The starting design is a nanobody of 116 residues, modelled against helices and an adjoining loop of an HPt domain-containing protein from Bdellovibrio.

Target sequence: MTLTEKIRKYCPELVSAGFNLTELEEMMDGRFLGDFTIFAAAAGIFLESYEAQLNDIRSAIISEDRKKIYAAAHKFKGAIANFHDSSVADTVERIEMGSSDWDRQKFEAQYGVLVKQTKDFVKQLNQLVDSFGRIQELA

Starting nanobody: QVQLQESGGGLVQAGGSLRLSCAASGNITSNLIMGWYRQAPGKEREFVAGILRSYTGYADSVKGRFTISRDNAKNTVYLQMNSLKPEDTAVYYCAARQLGSSDTYWGQGTQVTVSS

A model of the two together, with the target as the first chain:
Amino acid sequence: MTLTEKIRKYCPELVSAGFNLTELEEMMDGRFLGDFTIFAAAAGIFLESYEAQLNDIRSAIISEDRKKIYAAAHKFKGAIANFHDSSVADTVERIEMGSSDWDRQKFEAQYGVLVKQTKDFVKQLNQLVDSFGRIQELA
Amino acid sequence: QVQLQESGGGLVQAGGSLRLSCAASGNITSNLIMGWYRQAPGKEREFVAGILRSYTGYADSVKGRFTISRDNAKNTVYLQMNSLKPEDTAVYYCAARQLGSSDTYWGQGTQVTVSS
Repeated sequence: MTLTEKIRKYCPELVSAGFNLTELEEMMDGRFLGDFTIFAAAAGIFLESYEAQLNDIRSAIISEDRKKIYAAAHKFKGAIANFHDSSVADTVERIEMGSSDWDRQKFEAQYGVLVKQTKDFVKQLNQLVDSFGRIQELA
Repeated sequence: QVQLQESGGGLVQAGGSLRLSCAASGNITSNLIMGWYRQAPGKEREFVAGILRSYTGYADSVKGRFTISRDNAKNTVYLQMNSLKPEDTAVYYCAARQLGSSDTYWGQGTQVTVSS
């Protein structure tokens, strides 16, 4: 039984929530060895660290250090890229690329968007962890 | 930029044991996912076991018989294979993926043959 089939059978609420099942299957197979325990471990690493990474971006913006802004944004972009597709990746990439010429006000506006989008992403990630945990128990 | 070197394959009688090793080198972070796949003749490559930090996952067909472990000081992953069966006969491949990277790295493979 494929991941897509397992989701439709055991966790159809992921379809209702708007997750792309093909993308989730590609994420699991390509990034986490197709294994729910490995996925949950990687998700846990992100959930423990994302607030600190967001704070690093904020601190870099406050310091007006363009190299620090680039490095902090690049690190967060890498962390997000492990998981399902999201608007967070686009926003953090814009901050990363803007590090060469944006002013502080523009960085702060985009940081606000990033924080809001990251909260939504974290809710989605927690939903995946919970749903995959149920699949692992029921299958 | 990660290189993987497997070792420890060979011929073993059914019921026997074998230990595979996979040494990782190159540009490695602490968040490296490592694992084992296997491919028998005429079959698709299939997942066997994986490890991220201290967390481990196994295919159902090997649970209770195989154990994956990691020596972080050596960046080396081991697959202890006990109670081997003829159906475990395959080329075993080490795989690695760093969190934050899109690349998957593969070793050259090591042959495991379990005779009845």

All structures and outcomes here are computed, and none has been measured. Residues are numbered sequentially along each chain, without an antibody numbering scheme.

The binder's Ile33, in CDR1, rests on target Phe32, Leu33 and Ile38, while framework Tyr37 and Phe47 also meet target Leu33. In CDR2, Leu52 covers target Ile38, Ala41, Ala42 and Ile45, flanked by binder Arg53 and Tyr55. In CDR3, Arg97 lies against target Gly30 and Arg31, Leu99 meets target Ala42 and Asn82, and Gly100 makes a backbone hydrogen bond to that asparagine.

What happens if we change binder leucine 52 to asparagine and glycine 100 to lysine?

Prediction: The modelled interaction gets much weaker. The candidate cannot be placed reliably, so its contacts are unknown. Asparagine may suit the nonpolar helix face poorly, and lysine may disturb the backbone bond to target Asn82, but their effects cannot be separated.

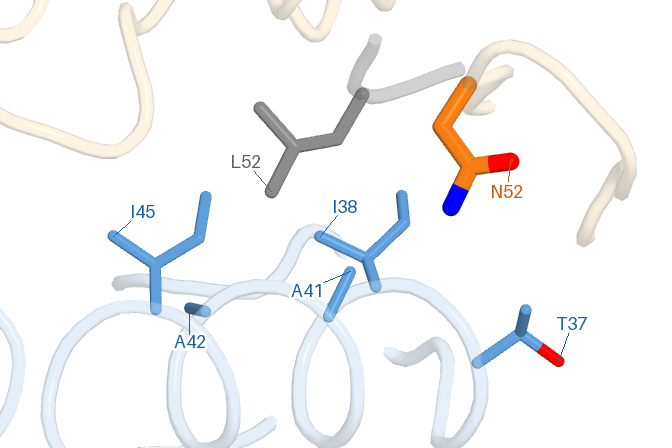
Leucine 52 to asparagine near target Ile38, Ala41, Ala42 and Ile45, with the old side chain gray, the new one orange and target residues blue. The close-ups each come from a single predicted structure, whose polar contacts are dashed; some don't hold up in repeat predictions, and the text doesn't count them.

What about changing binder isoleucine 33 to arginine and serine 102 to leucine?

Prediction: This candidate underperforms the start badly in silico, and no dependable binding arrangement emerges. Binder Ser102 only grazes target Arg31, whereas Ile33 sits among hydrophobic side chains. A charge there is the likelier problem, though neither substitution is tested alone.

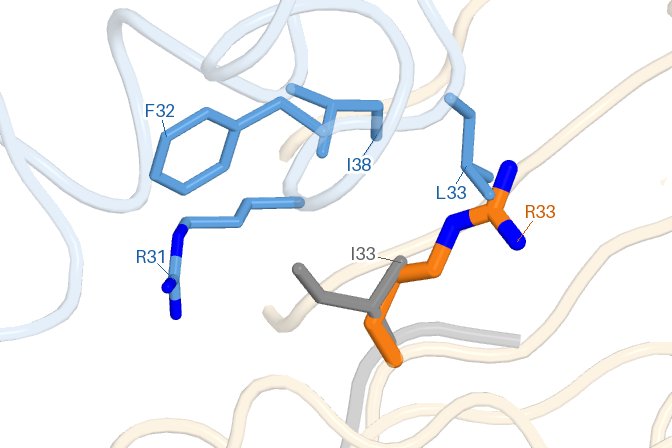
Isoleucine 33 to arginine, overlaid on the earlier design's pose, with target Arg31, Phe32, Leu33 and Ile38.

Does changing serine 101 to glutamate in CDR3 matter?

Prediction: It yields a far better predicted binder, which becomes the best design so far. Serine brushes target Arg31 and Asn82, and glutamate holds no consistent contact, so the contacts do not explain the gain.

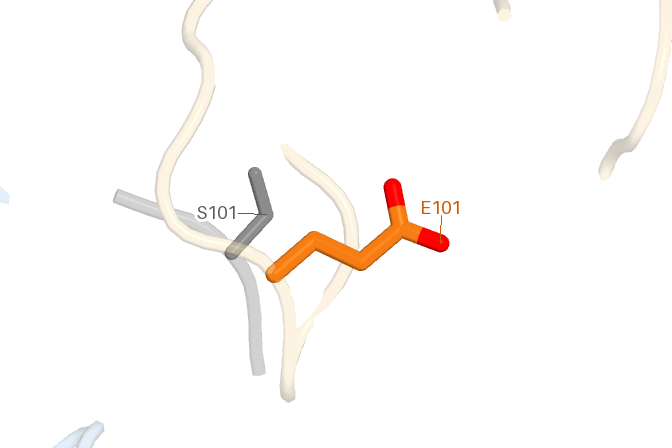
Serine 101 to glutamate, with no target residue near enough to draw.

With Glu101 carried forward, what follows from changing binder leucine 99 to alanine?

Prediction: The substitution is predicted to be severely damaging. Leucine reaches target Ala42 and Asn82, while the alanine candidate finds no convincing position on the target. A lone methyl group probably leaves too much of that space empty.

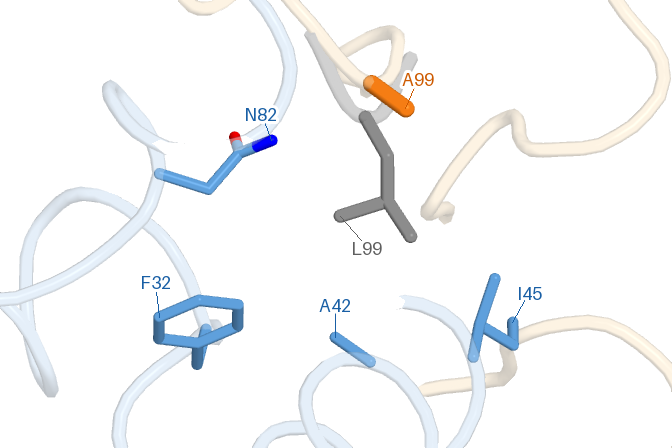
Leucine 99 to alanine beside target Phe32, Ala42, Ile45 and Asn82.

How does changing leucine 52 to methionine in CDR2 fare?

Prediction: It gives a much poorer predicted binder than the best design so far. The complex is too uncertain to show what replaces leucine's contacts on the target helix. Methionine is also hydrophobic, which suggests that leucine's branched shape matters here.

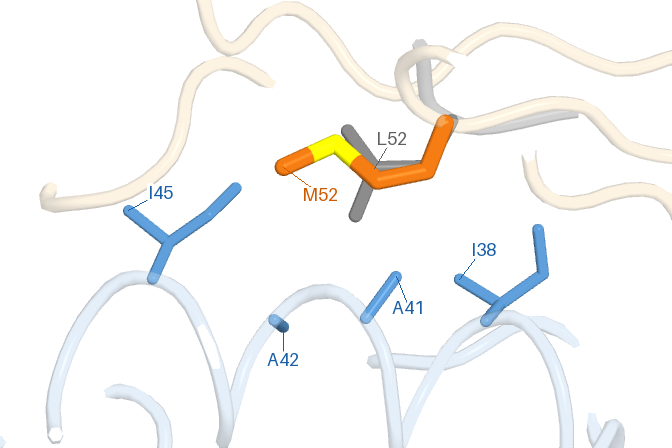
Leucine 52 to methionine beside target Ile38, Ala41, Ala42 and Ile45.

And in CDR3, what if we change leucine 99 to methionine?

Prediction: The modelled interaction weakens sharply, and the binder has no reliable placement. Methionine retains roughly the bulk that alanine lacks, so volume alone seems insufficient against target Ala42 and Asn82.

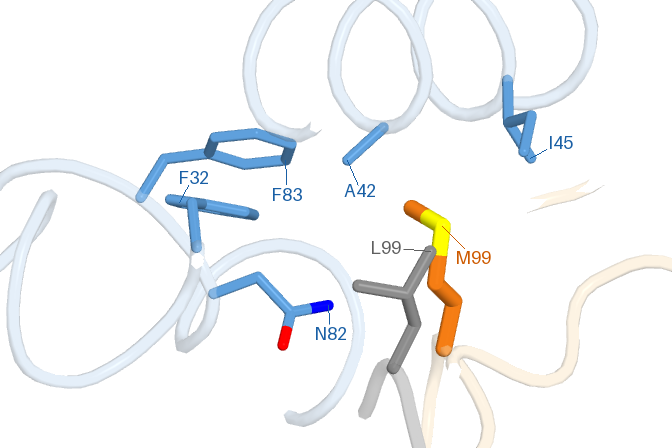
Leucine 99 to methionine among target Phe32, Ala42, Ile45, Asn82 and Phe83.

What comes of changing arginine 97 to valine at the base of CDR3?

Prediction: The candidate outperforms the best design so far in silico, and Val97 is kept. The binder's arginine sits close to target Arg31, positive charge beside positive charge. Valine preserves the packing and plausibly relieves that repulsion. Binder Glu101 also gains a backbone hydrogen bond to target Arg31.

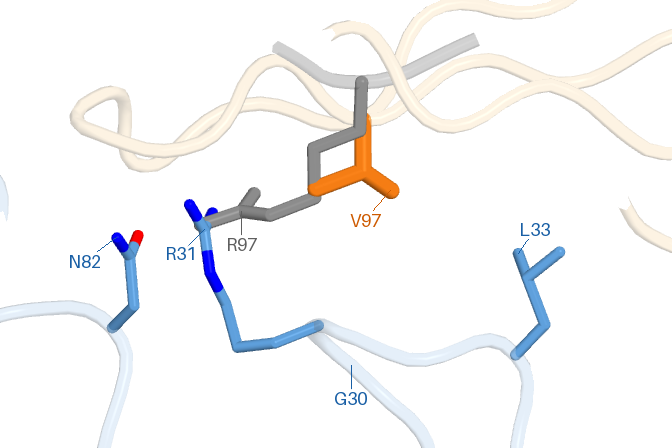
Arginine 97 to valine near target Gly30, Arg31, Leu33 and Asn82.

Suppose we change binder tyrosine 55 to valine and aspartate 103 to glycine: what would you expect?

Prediction: The pair is predicted to be advantageous, and both are carried forward. Tyrosine rests on target Ala41, while the compact valine meets Thr37 as well. Position 103 only skims target Arg31 before and after. A closer CDR2 fit or a more flexible CDR3 could be responsible.

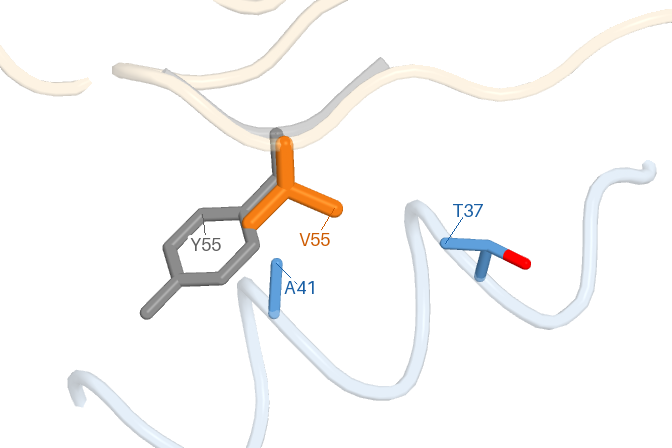
Tyrosine 55 to valine beside target Thr37 and Ala41.

What if we change binder valine 97 to tryptophan and glycine 103 back to aspartate?

Prediction: The result is a far poorer predicted binder. Tryptophan still meets target Arg31, hydrogen bonds to its backbone and reaches Phe32 and Asn82, while Asp103 makes no lasting contact. Elsewhere, binder Ile33 loses target Phe32, binder Phe47 loses target Asp35, and binder Gln98 loses a backbone bond to target Arg31. The large ring may gain its contacts by displacing others, although aspartate could share the blame.

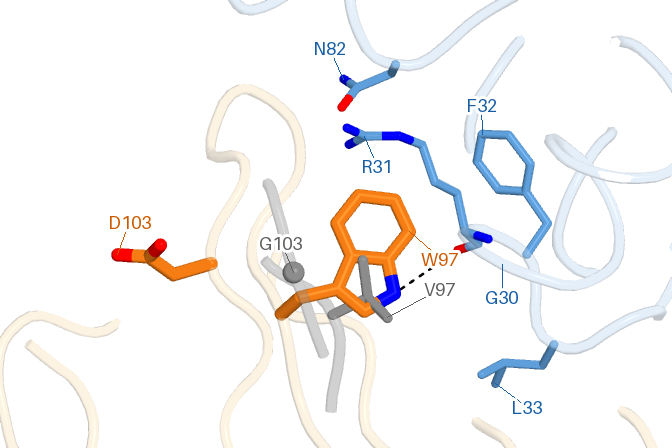
Valine 97 to tryptophan and glycine 103 to aspartate, with target Gly30, Arg31, Phe32, Leu33 and Asn82.

How about changing serine 102 to proline and threonine 104 to lysine, both in CDR3?

Prediction: The modelled interaction gets stronger, making this the best design so far. Proline, like serine, hardly engages target Arg31. Threonine only brushes target Gly30, whereas lysine hydrogen bonds to the backbone of target Asp29. Binder Gly103 also gains a backbone bond to target Arg31. Proline may steady the loop, but neither substitution can be credited alone.

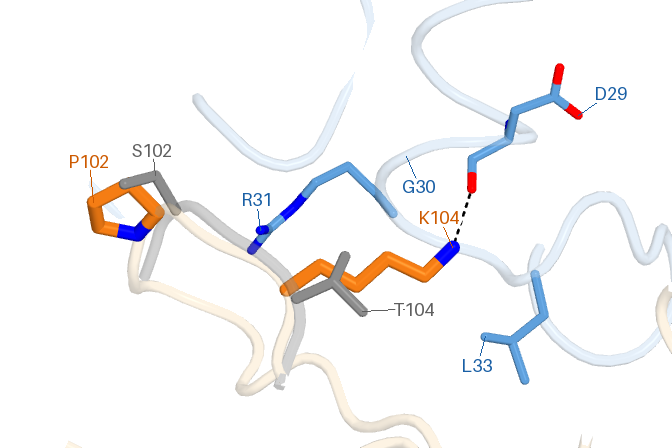
Serine 102 to proline and threonine 104 to lysine, with target Asp29, Gly30, Arg31 and Leu33.

What does changing binder leucine 99 to valine do?

Prediction: The candidate underperforms by a wide margin in silico. The shorter valine loses target Ala42 and scarcely reaches Asn82. Taken with alanine and methionine, this suggests that the site favors both leucine's length and its branching.

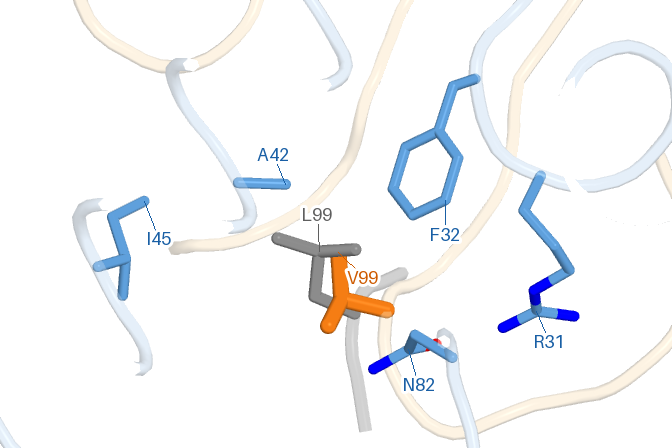
Leucine 99 to valine near target Arg31, Phe32, Ala42, Ile45 and Asn82.

Where does changing binder lysine 104 to arginine take us?

Prediction: The substitution is predicted to be tolerated, with no clear gain, so lysine stays. Both side chains are long and positive, and each donates a hydrogen bond to the backbone of target Asp29.

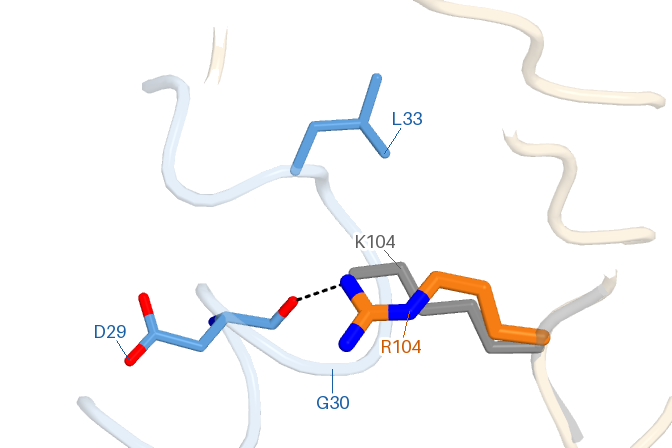
Lysine 104 to arginine beside target Asp29, Gly30 and Leu33.

What is the effect of changing glycine 57 to serine in CDR2?

Prediction: Modelled binding is about the same, and glycine is retained. Glycine makes only glancing contact with target Asp35 and Ile38, while serine hydrogen bonds to Asp35 and rests against Thr37. The new bond may merely repay the cost of displacing water.

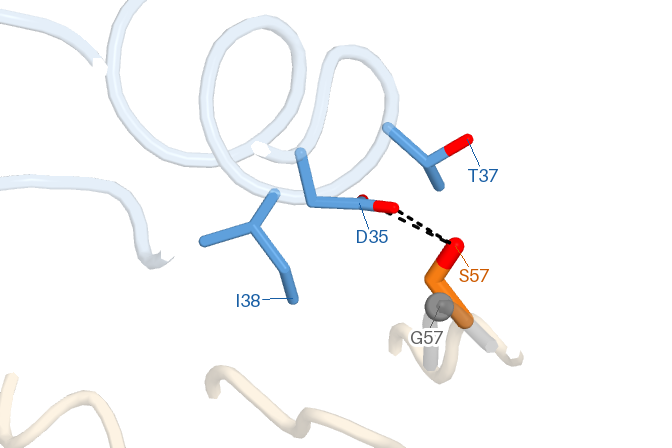
Glycine 57 to serine beside target Asp35, Thr37 and Ile38.

What happens when we change binder lysine 104 to leucine?

Prediction: The candidate roughly matches the best design so far in silico and is not adopted. Leucine gives up the bond to target Asp29, only skimming that residue, Gly30 and Leu33. Apparently neither the bond nor the positive charge is essential.

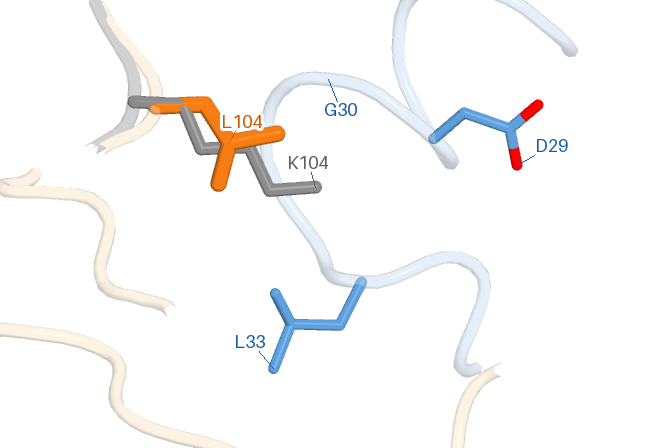
Lysine 104 to leucine beside target Asp29, Gly30 and Leu33.

How does the design respond to changing binder valine 97 to leucine?

Prediction: The substitution is predicted to be strongly damaging, so valine stays. Leucine still lies against target Arg31, but binder Gly103 and Lys104 lose their hydrogen bonds to target Arg31 and Asp29, respectively. As with tryptophan, extra bulk may push the loop out of position.

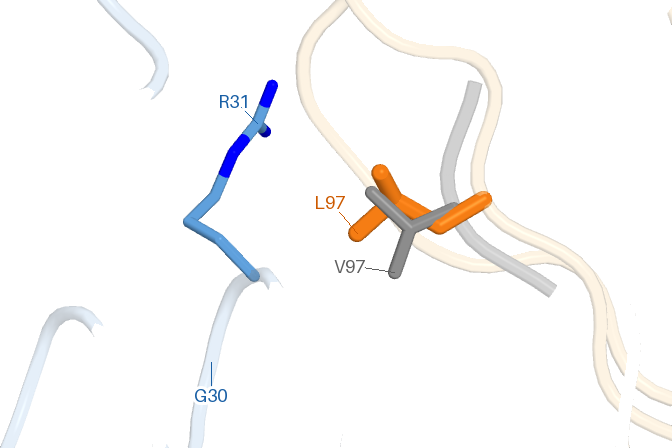
Valine 97 to leucine beside target Gly30 and Arg31.

The best design overall is: QVQLQESGGGLVQAGGSLRLSCAASGNITSNLIMGWYRQAPGKEREFVAGILRSVTGYADSVKGRFTISRDNAKNTVYLQMNSLKPEDTAVYYCAAVQLGEPGKYWGQGTQVTVSS

It is a far better predicted binder than the start, with a confidently modelled interface. It carries tyrosine 55 to valine, arginine 97 to valine, serine 101 to glutamate, serine 102 to proline, aspartate 103 to glycine and threonine 104 to lysine.

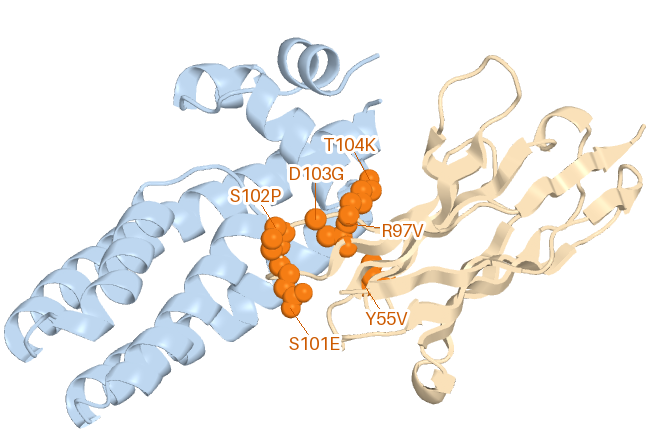
The final complex, with the target pale blue, the binder pale orange and side chains that differ from the start as orange spheres.

What, then, does this target want from a binder? The predictions favor branched hydrophobic side chains over its nonpolar surface: binder Leu52 against target Ala41, Ala42 and Ile45, and binder Leu99 against target Ala42 and Asn82. Binder Ile33, Tyr37, Phe47 and Val55 extend that packing, although their individual contributions are untested.

Around target Arg31, the predictions favor a small, uncharged valine at binder position 97, glutamate at 101, and a CDR3 that offers backbone hydrogen bonds, as the loop containing Pro102 and Gly103 does. Binder positions 57 and 104 tolerate the alternatives tried on the improved design. The predictions argue against bulk or positive charge at 97, against even conservative replacements for Leu52 and Leu99, and, more tentatively, against placing polar or charged side chains on the target's hydrophobic patch.